The surface to be covered here is a shallow, mixed patch. Greasy and aromatic side chains from several strands lie beside a proline-containing loop, and charged residues, both acidic and basic, ring them. It belongs to nuclear transport factor 2, the protein that carries Ran into the nucleus. The binder is a small helical protein of 89 residues. Both the structures and the verdicts on binding below are computed, not measured.

Target sequence: MADQGSQFVTQYYTVFDNDRTQLGRFYTNVSKLSFEGDEFQGPDAIRAKLVGLPFKKVTHVISTVDCQITVDNKLLIAVLGQLKTDDDPPHSFFEIFSIGEENGSFMILNDIFRLSLHTM

Starting binder sequence: GRGEVERRLAELERLIARYPDAKELGEDGLPLLFALQRQVNLIARLDPSEAQYERMRALLRRVVDPEKAERMVDGAREVVEVLRAQRAQ

Co-folded model of the target and the binder:
């Protein structure tokens, strides 16, 4: 349970941090991303948003991963961590994933990201 | 409409004007960059002219290097292109 969530998060952030032009493969046509309150739907729009983020280098440093199986058999994953971008000071973030499985592959159905700008 | 684009460009300029010495933003840097990208995306969805895109780039370059400014604008244009392609289907 927790191992599957942690494995997914590690895989996702590895691709994100290495080449975010490849992130569309994690999303479906009905997937939604909320990024600091802006919403995007579908793999191409989500990819375009994430590629357009205004940094060249990024590292997601994971602090905590919590994972549950929902009543409708999805994975619900909550991530707390720090985002290191370019030469900027690190910023705390949280990210929530709702994950479904298609043909043996995990797919993100819902994705909510925010910087944690106030105290922990 | 075009009036709405101009209003939002003025709002973008006012946000940027809060940071007249933006070379080193410290803890406010990344939150500002995300706020700028949000405004760029909102404006792009209103179908600005090419001249309005150039004005947007010029405004962004006051606070971010040209690569970051171009990345934000290119990403926003791509999102709009995806939305148009979805409607054409």
């Amino acid at each position: 349970m927790a191992d599957q969530g942690s494995q997914f998060v590690t895989q996702y952030y590895t691709v994100f941090d290495n080449d975010r032009t490849q992130l569309g493969r994690f999303y479906t046509n009905v997937s939604k991303l909320s990024f600091e309150g802006d919403e995007f739907q579908g793999p191409d729009a989500i990819r375009a948003k994430l590629v357009g983020l205004p940094f060249k280098k990024v590292t997601h440093v994971i602090s905590t991963v919590d994972c549950q199986i929902t009543v409708d058999n999805k994975l619900l994953i909550a991530v707390l961590g720090q985002l290191k971008t370019d030469d900027d000071p690190p910023h705390s973030f949280f990210e929530i994933f709702s994950i479904g499985e298609e043909n043996g592959s995990f797919m993100i159905l819902n994705d909510i990201f925010r910087l944690s700008l106030h105290t922990m | 409409g075009r009036g709405e684009v101009e209003r939002r460009l003025a709002e973008l300029e006012r946000l940027i004007a809060r940071y007249p010495d933006a070379k080193e933003l410290g803890e406010d840097g990344l939150p500002l960059l995300f706020a700028l990208q949000r405004q760029v995306n909102l404006i792009a969805r209103l179908d600005p002219s090419e001249a309005q895109y150039e004005r947007m780039r010029a405004l962004l370059r006051r606070v971010v290097d040209p690569e970051k400014a171009e990345r934000m604008v290119d990403g926003a244009r791509e999102v709009v292109e995806v939305l148009r392609a979805q409607r054409a289907q």

Where does this binder touch the target? In its helix 2, Leu30, Pro31 and Phe34 lie over the target's greasy patch, which includes Phe35, His91 and Leu115, while Gln37 and Arg38 reach toward its polar rim. In helix 4, Glu67 pairs with the target's Lys56, Lys68 pairs with Asp86, and Val79 and Val82 rest on a target helix around Ala45 and Ala48. Each variant below is compared with the parent sequence, meaning the best design so far.

## Variant 1: L33A

Leu33, in the binder's helix 2, rests against Pro54 in a target loop. The mutation L33A trims it to a much smaller side chain. Does the interface miss the lost bulk?

Prediction: the variant comes out ahead and becomes the new parent sequence. Ala33 still touches Pro54, and nearby Phe34 now also meets the target's Glu36. A likely reason is that a small side chain is enough beside this proline.

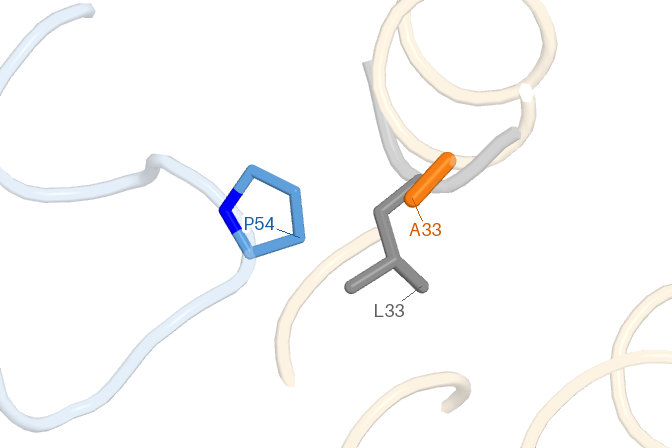
The L33A mutation beside the target's Pro54, with the old side chain in gray, the new one in orange and the target in blue. Throughout, dashed lines are the polar contacts of just the one model drawn; the text counts only contacts that most of the models share.

## Variant 2: L30G, R38Y, K68S

Three mutations arrive together. Leu30 covers His91 and Leu115, Arg38 hydrogen-bonds to the backbone of Glu36 and lies along Asp38, and Lys68, in helix 4, sits on Pro54. What happens when glycine, tyrosine and serine replace them?

Prediction: the variant is expected to be a far weaker binder, so the parent sequence stays. No trustworthy placement on the target emerges, so there are no new contacts to read. Losing greasy surface and two positive charges may well hurt, but the trio cannot say which loss matters most.

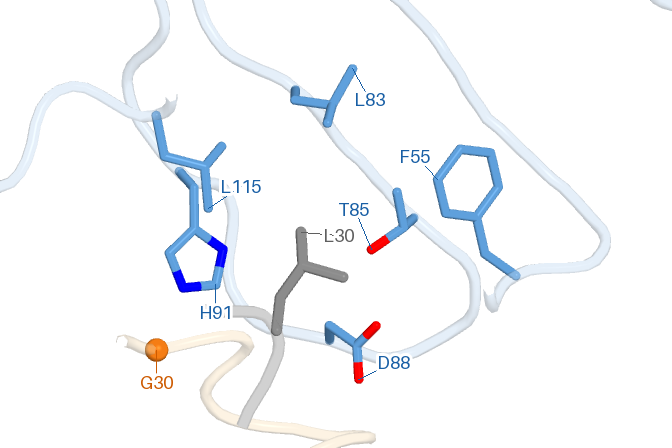
The L30G mutation laid onto the earlier design's pose, near the target's Leu83, Thr85, His91 and Leu115.

## Variant 3: E27V, A33M, F34W

Glu27, in the loop before helix 2, touches Pro89 and hydrogen-bonds through its own backbone to His91. Ala33 touches Pro54. Phe34 sits among Phe35, Glu36, Pro54, Phe55 and Leu115. Can this corner take valine, methionine and tryptophan at once?

Prediction: the combination is harmful, and by a wide margin; the parent sequence is kept. Again the model finds no dependable pose. Two of the new side chains are bulkier than the old ones, so crowding is a possible cause, though the mutations are not separated here.

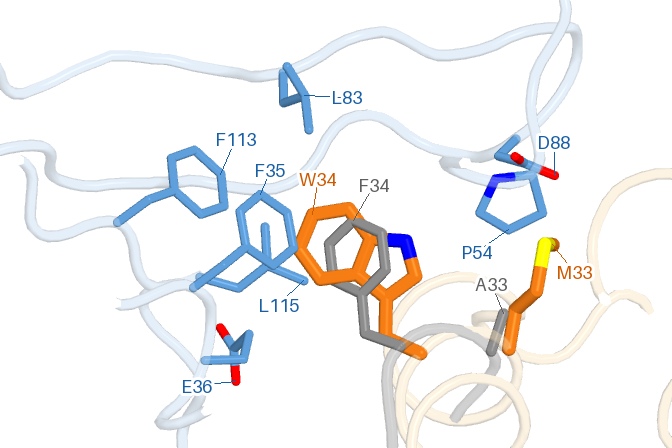
The F34W and A33M mutations near the target's Phe35, Glu36, Pro54 and Leu115.

## Variant 4: G29A

Gly29 stands at the start of helix 2 and has no steady contact with the target. The mutation G29A adds a single methyl group. Is that enough to matter?

Prediction: the change is harmless, with binding about level, and the parent sequence stays. Ala29 only grazes the target's Asp88. So small an addition, at the margin of the interface, probably has little to offer or to spoil.

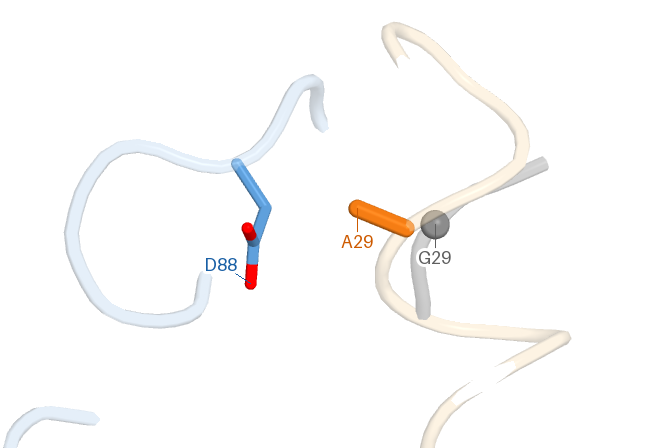
The G29A mutation near the target's Asp88.

## Variant 5: R38I

Now Arg38 changes alone. Its side chain hydrogen-bonds to the backbone of Glu36 and lies against Asp38, on an acidic stretch of the target. Could isoleucine, greasy and uncharged, do the job?

Prediction: binding is diminished severely, and the parent sequence is retained. The variant has no confident placement on the target. The likely reason is polarity: isoleucine can neither hydrogen-bond through its side chain nor answer the acidic charge.

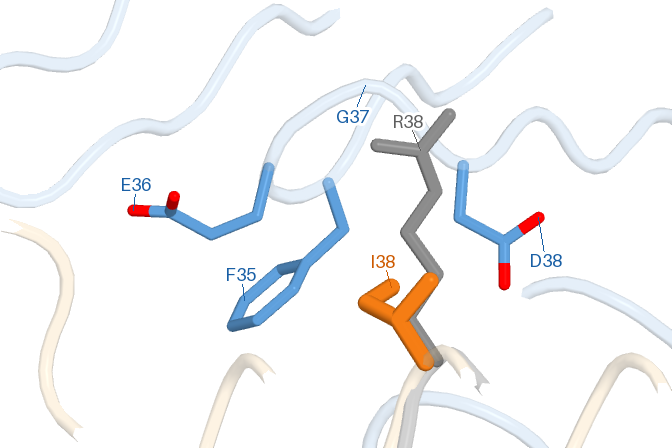
The R38I mutation laid onto the earlier design's pose, near the target's Glu36, Gly37 and Asp38.

## Variant 6: R38T

The same arginine, with the same two contacts, is replaced by threonine, which is short and uncharged but still polar. Does the positive charge itself decide the matter?

Prediction: the variant holds level with the parent sequence, which is not replaced. Thr38 still touches Asp38, although the hydrogen bond to Glu36 is gone, and the neighboring Gln37 gains one to Lys49. A small polar side chain is apparently tolerable beside these acids, even without a charge.

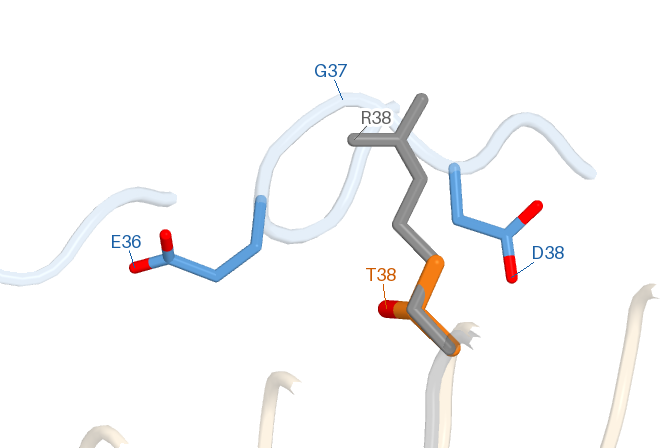
The R38T mutation near the target's Glu36, Gly37 and Asp38.

## Variant 7: Q52V

Gln52 lies in helix 3 and makes no steady contact with the target. The mutation Q52V swaps a polar side chain for a greasy one. Can a residue that touches nothing on the target change the result?

Prediction: it can, since the variant is expected to be a stronger binder and becomes the parent sequence. Val52 makes no steady target contact either, so the contacts leave this gain unexplained.

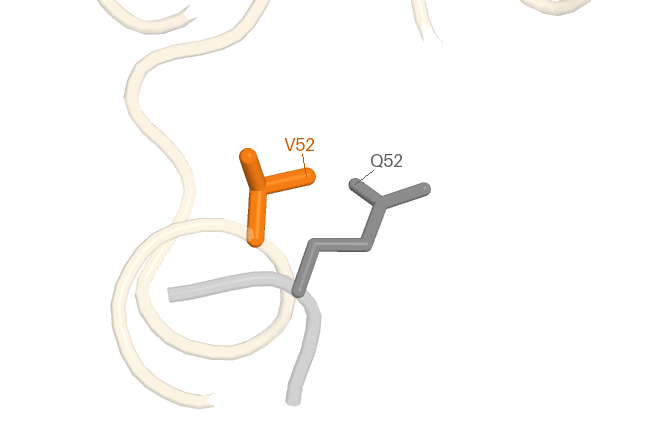
The Q52V mutation, with no target residue close enough to be drawn.

## Variant 8: R38L

Back to Arg38, which in this parent sequence rests against Asp38. Leucine is as greasy as isoleucine but shaped differently. Does the shape rescue it?

Prediction: no, the mutation is strongly harmful, and the parent sequence stands. The modelled complex again gives no reliable pose. Leucine, like isoleucine, offers no polar group to an acidic neighborhood, which fits the contrast with threonine.

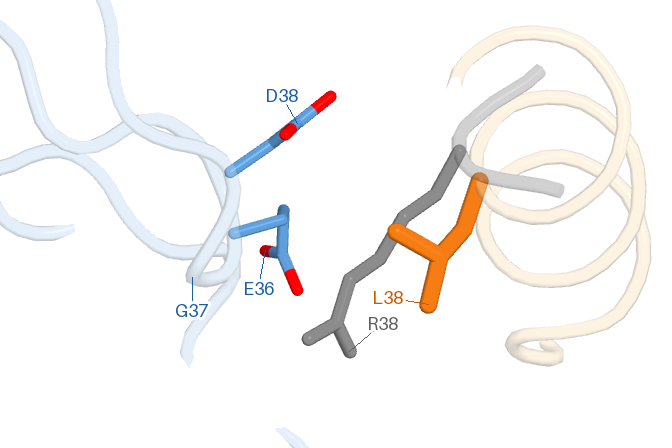
The R38L mutation laid onto the earlier design's pose, near the target's Glu36, Gly37 and Asp38.

## Variant 9: M56A

Met56, also in helix 3, has no steady contact with the target. The mutation M56A removes most of its side chain. Should binding notice?

Prediction: hardly at all; the variant performs about as well as the parent sequence, which is carried on. Ala56 touches nothing on the target. A few polar contacts shift elsewhere, including the loss of a hydrogen bond between the binder's Asn41 and Asp38, without a clear net effect.

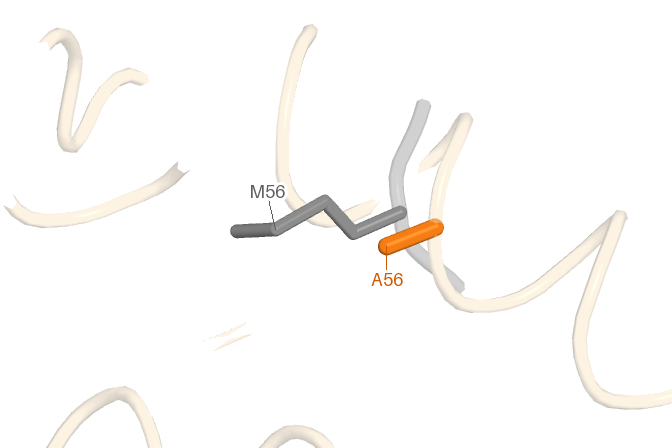
The M56A mutation, with no target residue close enough to be drawn.

## Variant 10: N41E

Asn41, in helix 2, hydrogen-bonds to the target's Asp38. The mutation N41E puts a negative charge there, near that acid but also near the basic Lys49. Which neighbor wins?

Prediction: the mutation boosts binding, and the variant becomes the parent sequence. Glu41 packs against Lys49 and forms a salt bridge with it, despite lying close to Asp38. Attraction to the lysine probably outweighs the repulsion, and the binder's Arg38 now pairs with Asp38.

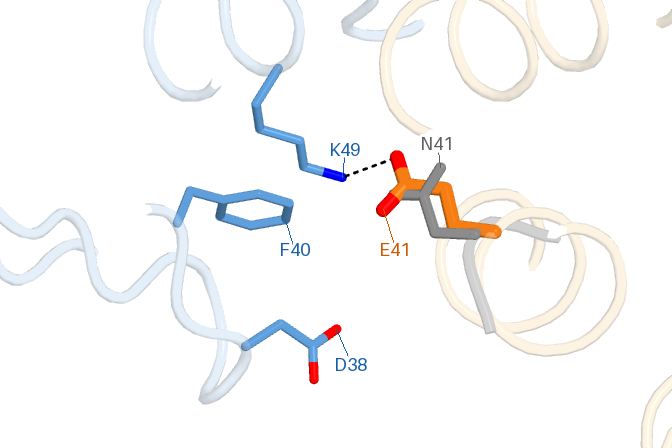
The N41E mutation near the target's Asp38, Phe40 and Lys49.

## Variant 11: L30G

Leu30 covers Leu83, Thr85 and Leu115 on the target's strands. Here L30G is made alone, stripping away the whole side chain. How much does that one leucine carry?

Prediction: the variant falls behind, plainly though not drastically, and the parent sequence is kept. Gly30 makes only a backbone hydrogen bond to Asp88, and Glu27 loses its own to His91. Lost greasy contact is the likely cause.

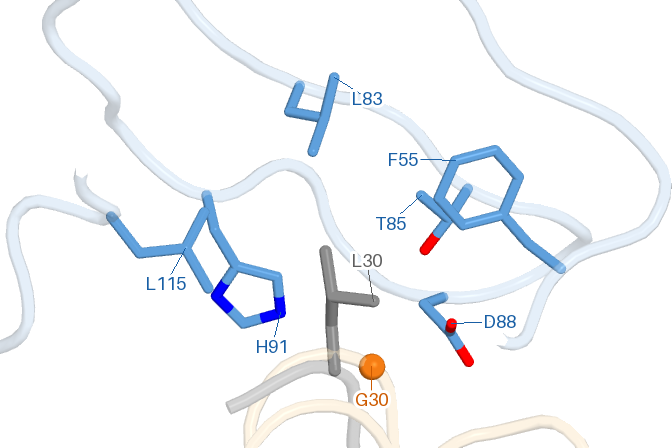
The L30G mutation near the target's Leu83, Thr85, Asp88, His91 and Leu115.

## Variant 12: L42R

Leu42, in helix 2, has no steady target contact. The mutation L42R offers a positive charge to the acidic rim. Is one more charge an advantage?

Prediction: it makes no real difference, so the parent sequence remains. Arg42 does form a salt bridge with Asp38, but Arg38 loses its own with that same acid. One pairing seems simply to replace another.

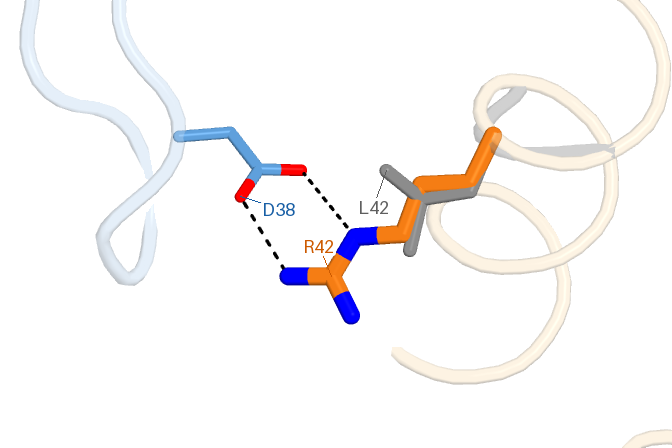
The L42R mutation near the target's Asp38.

## Variant 13: L30V, E41D, E67Q

Leu30 covers Leu83, Thr85 and Leu115. Glu41 packs on and pairs with Lys49, and Glu67, in helix 4, pairs with Lys56. All three mutations look mild: a shorter greasy residue, a shorter acid, and an acid made neutral. Do mild changes add up to a mild result?

Prediction: far from it; the variant is expected to be a much weaker binder, and the parent sequence holds. Val30 reaches only His91, Asp41 keeps its salt bridge but loses its packing, and Gln67 merely brushes Lys56. Each mutation trims something, perhaps jointly, and none can be singled out.

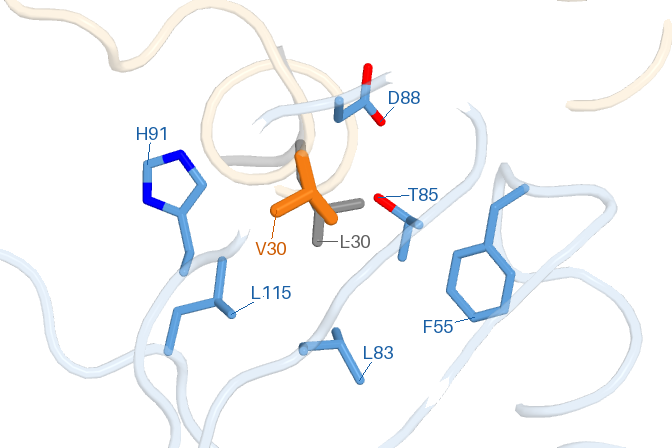
The L30V mutation near the target's Leu83, Thr85, His91 and Leu115.

## Variant 14: K23R, L42S, M72I

Lys23, in a loop, and Leu42 have no steady target contact, while Met72, in helix 4, rests on Pro54. They become arginine, serine and isoleucine. Is there anything here to gain?

Prediction: yes, the trio is helpful, and it becomes the parent sequence. Ile72 keeps the contact with Pro54, and Arg23 and Ser42 still touch nothing steadily. Elsewhere, Arg38 regains its hydrogen bond to Glu36 and Lys68 pairs with Asp86. The contacts do not show which mutation is responsible.

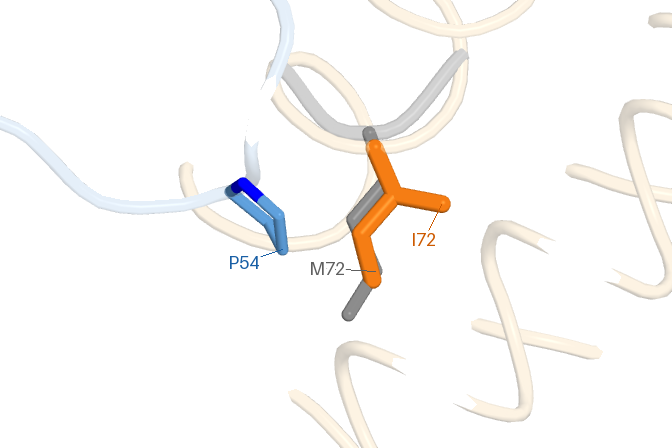
The M72I mutation near the target's Pro54.

## Variant 15: F34Y

Phe34 sits among Phe35, Pro54, Phe55 and Leu115. The mutation F34Y keeps the aromatic ring and adds a hydroxyl. Is the ring all that counts?

Prediction: apparently not, for the variant comes out behind and the parent sequence stays. Tyr34 keeps all those contacts and adds Leu53, so lost packing there is not the explanation. A polar hydroxyl in greasy surroundings is the likelier cost.

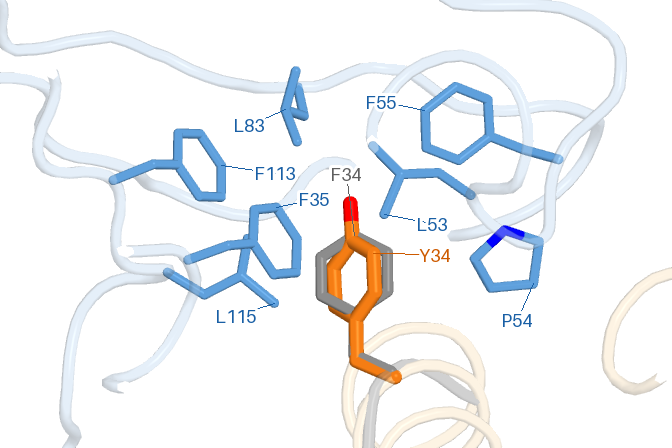
The F34Y mutation near the target's Phe35, Leu53, Pro54, Phe55 and Leu115.

## Variant 16: F34Y, E67S, G75V

F34Y returns with company. Phe34 has the contacts just described, Glu67 pairs with Lys56, and Gly75, in helix 4, barely meets Gly52. Could a larger residue at 75 make up for changes elsewhere?

Prediction: the variant is much more harmful than helpful, and the parent sequence is unchanged. Val75 does pack on Gly52, but Ser67 has no steady contact and Lys68 loses its pairing with Asp86. Lost charge pairing may contribute beside the tyrosine, though the shares remain unknown.

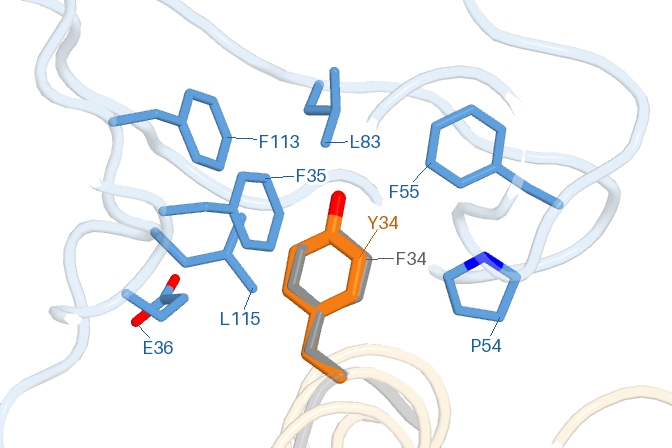
The F34Y mutation near the target's Phe35, Pro54, Phe55 and Leu115.

## What this target wants

The best design overall is the parent sequence left standing, which carries K23R, L33A, N41E, L42S, Q52V and M72I. It is predicted to bind far more strongly than the starting design.

Final binder sequence: GRGEVERRLAELERLIARYPDARELGEDGLPLAFALQRQVESIARLDPSEAVYERMRALLRRVVDPEKAERIVDGAREVVEVLRAQRAQ

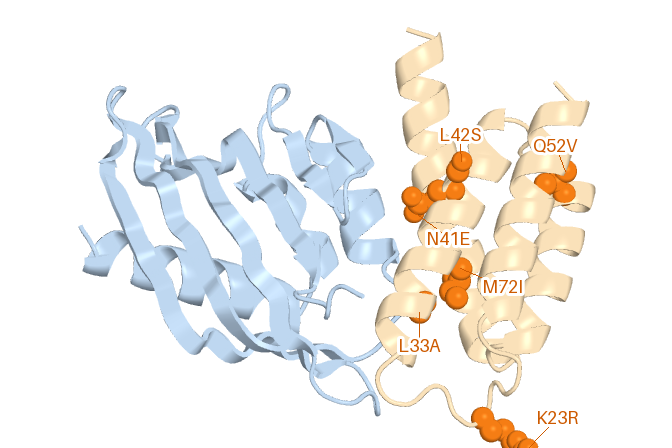
The whole final complex, with the target in pale blue, the binder in pale orange and the side chains that differ from the start as orange spheres.

What do the predictions favor? In the middle of helix 2, they favor greasy side chains over the target's strands and loop: leucine at 30 rather than glycine, and phenylalanine at 34 rather than tyrosine. Valine at 30 and tryptophan at 34 appear only in losing combinations, so their own effects stay open. At 33, beside Pro54, small alanine is preferred to leucine.

Around the rim, charge and polarity matter. Position 38 faces Glu36 and Asp38 and accepts arginine or threonine, but not isoleucine or leucine. Position 41 favors glutamate, which can pair with Lys49. In helix 4, Glu67 and Lys68 pair with Lys56 and Asp86; keeping them is sensible, though neither was tested alone. Isoleucine at 72 keeps contact with Pro54, within a helpful trio.

What should be avoided? Chiefly greasy residues against the acidic rim, polar groups in the greasy center, and several contact residues changed at once. Away from the interface, positions 29 and 56 tolerate alanine, while the gain from valine at 52 is a reminder that contacts do not explain everything.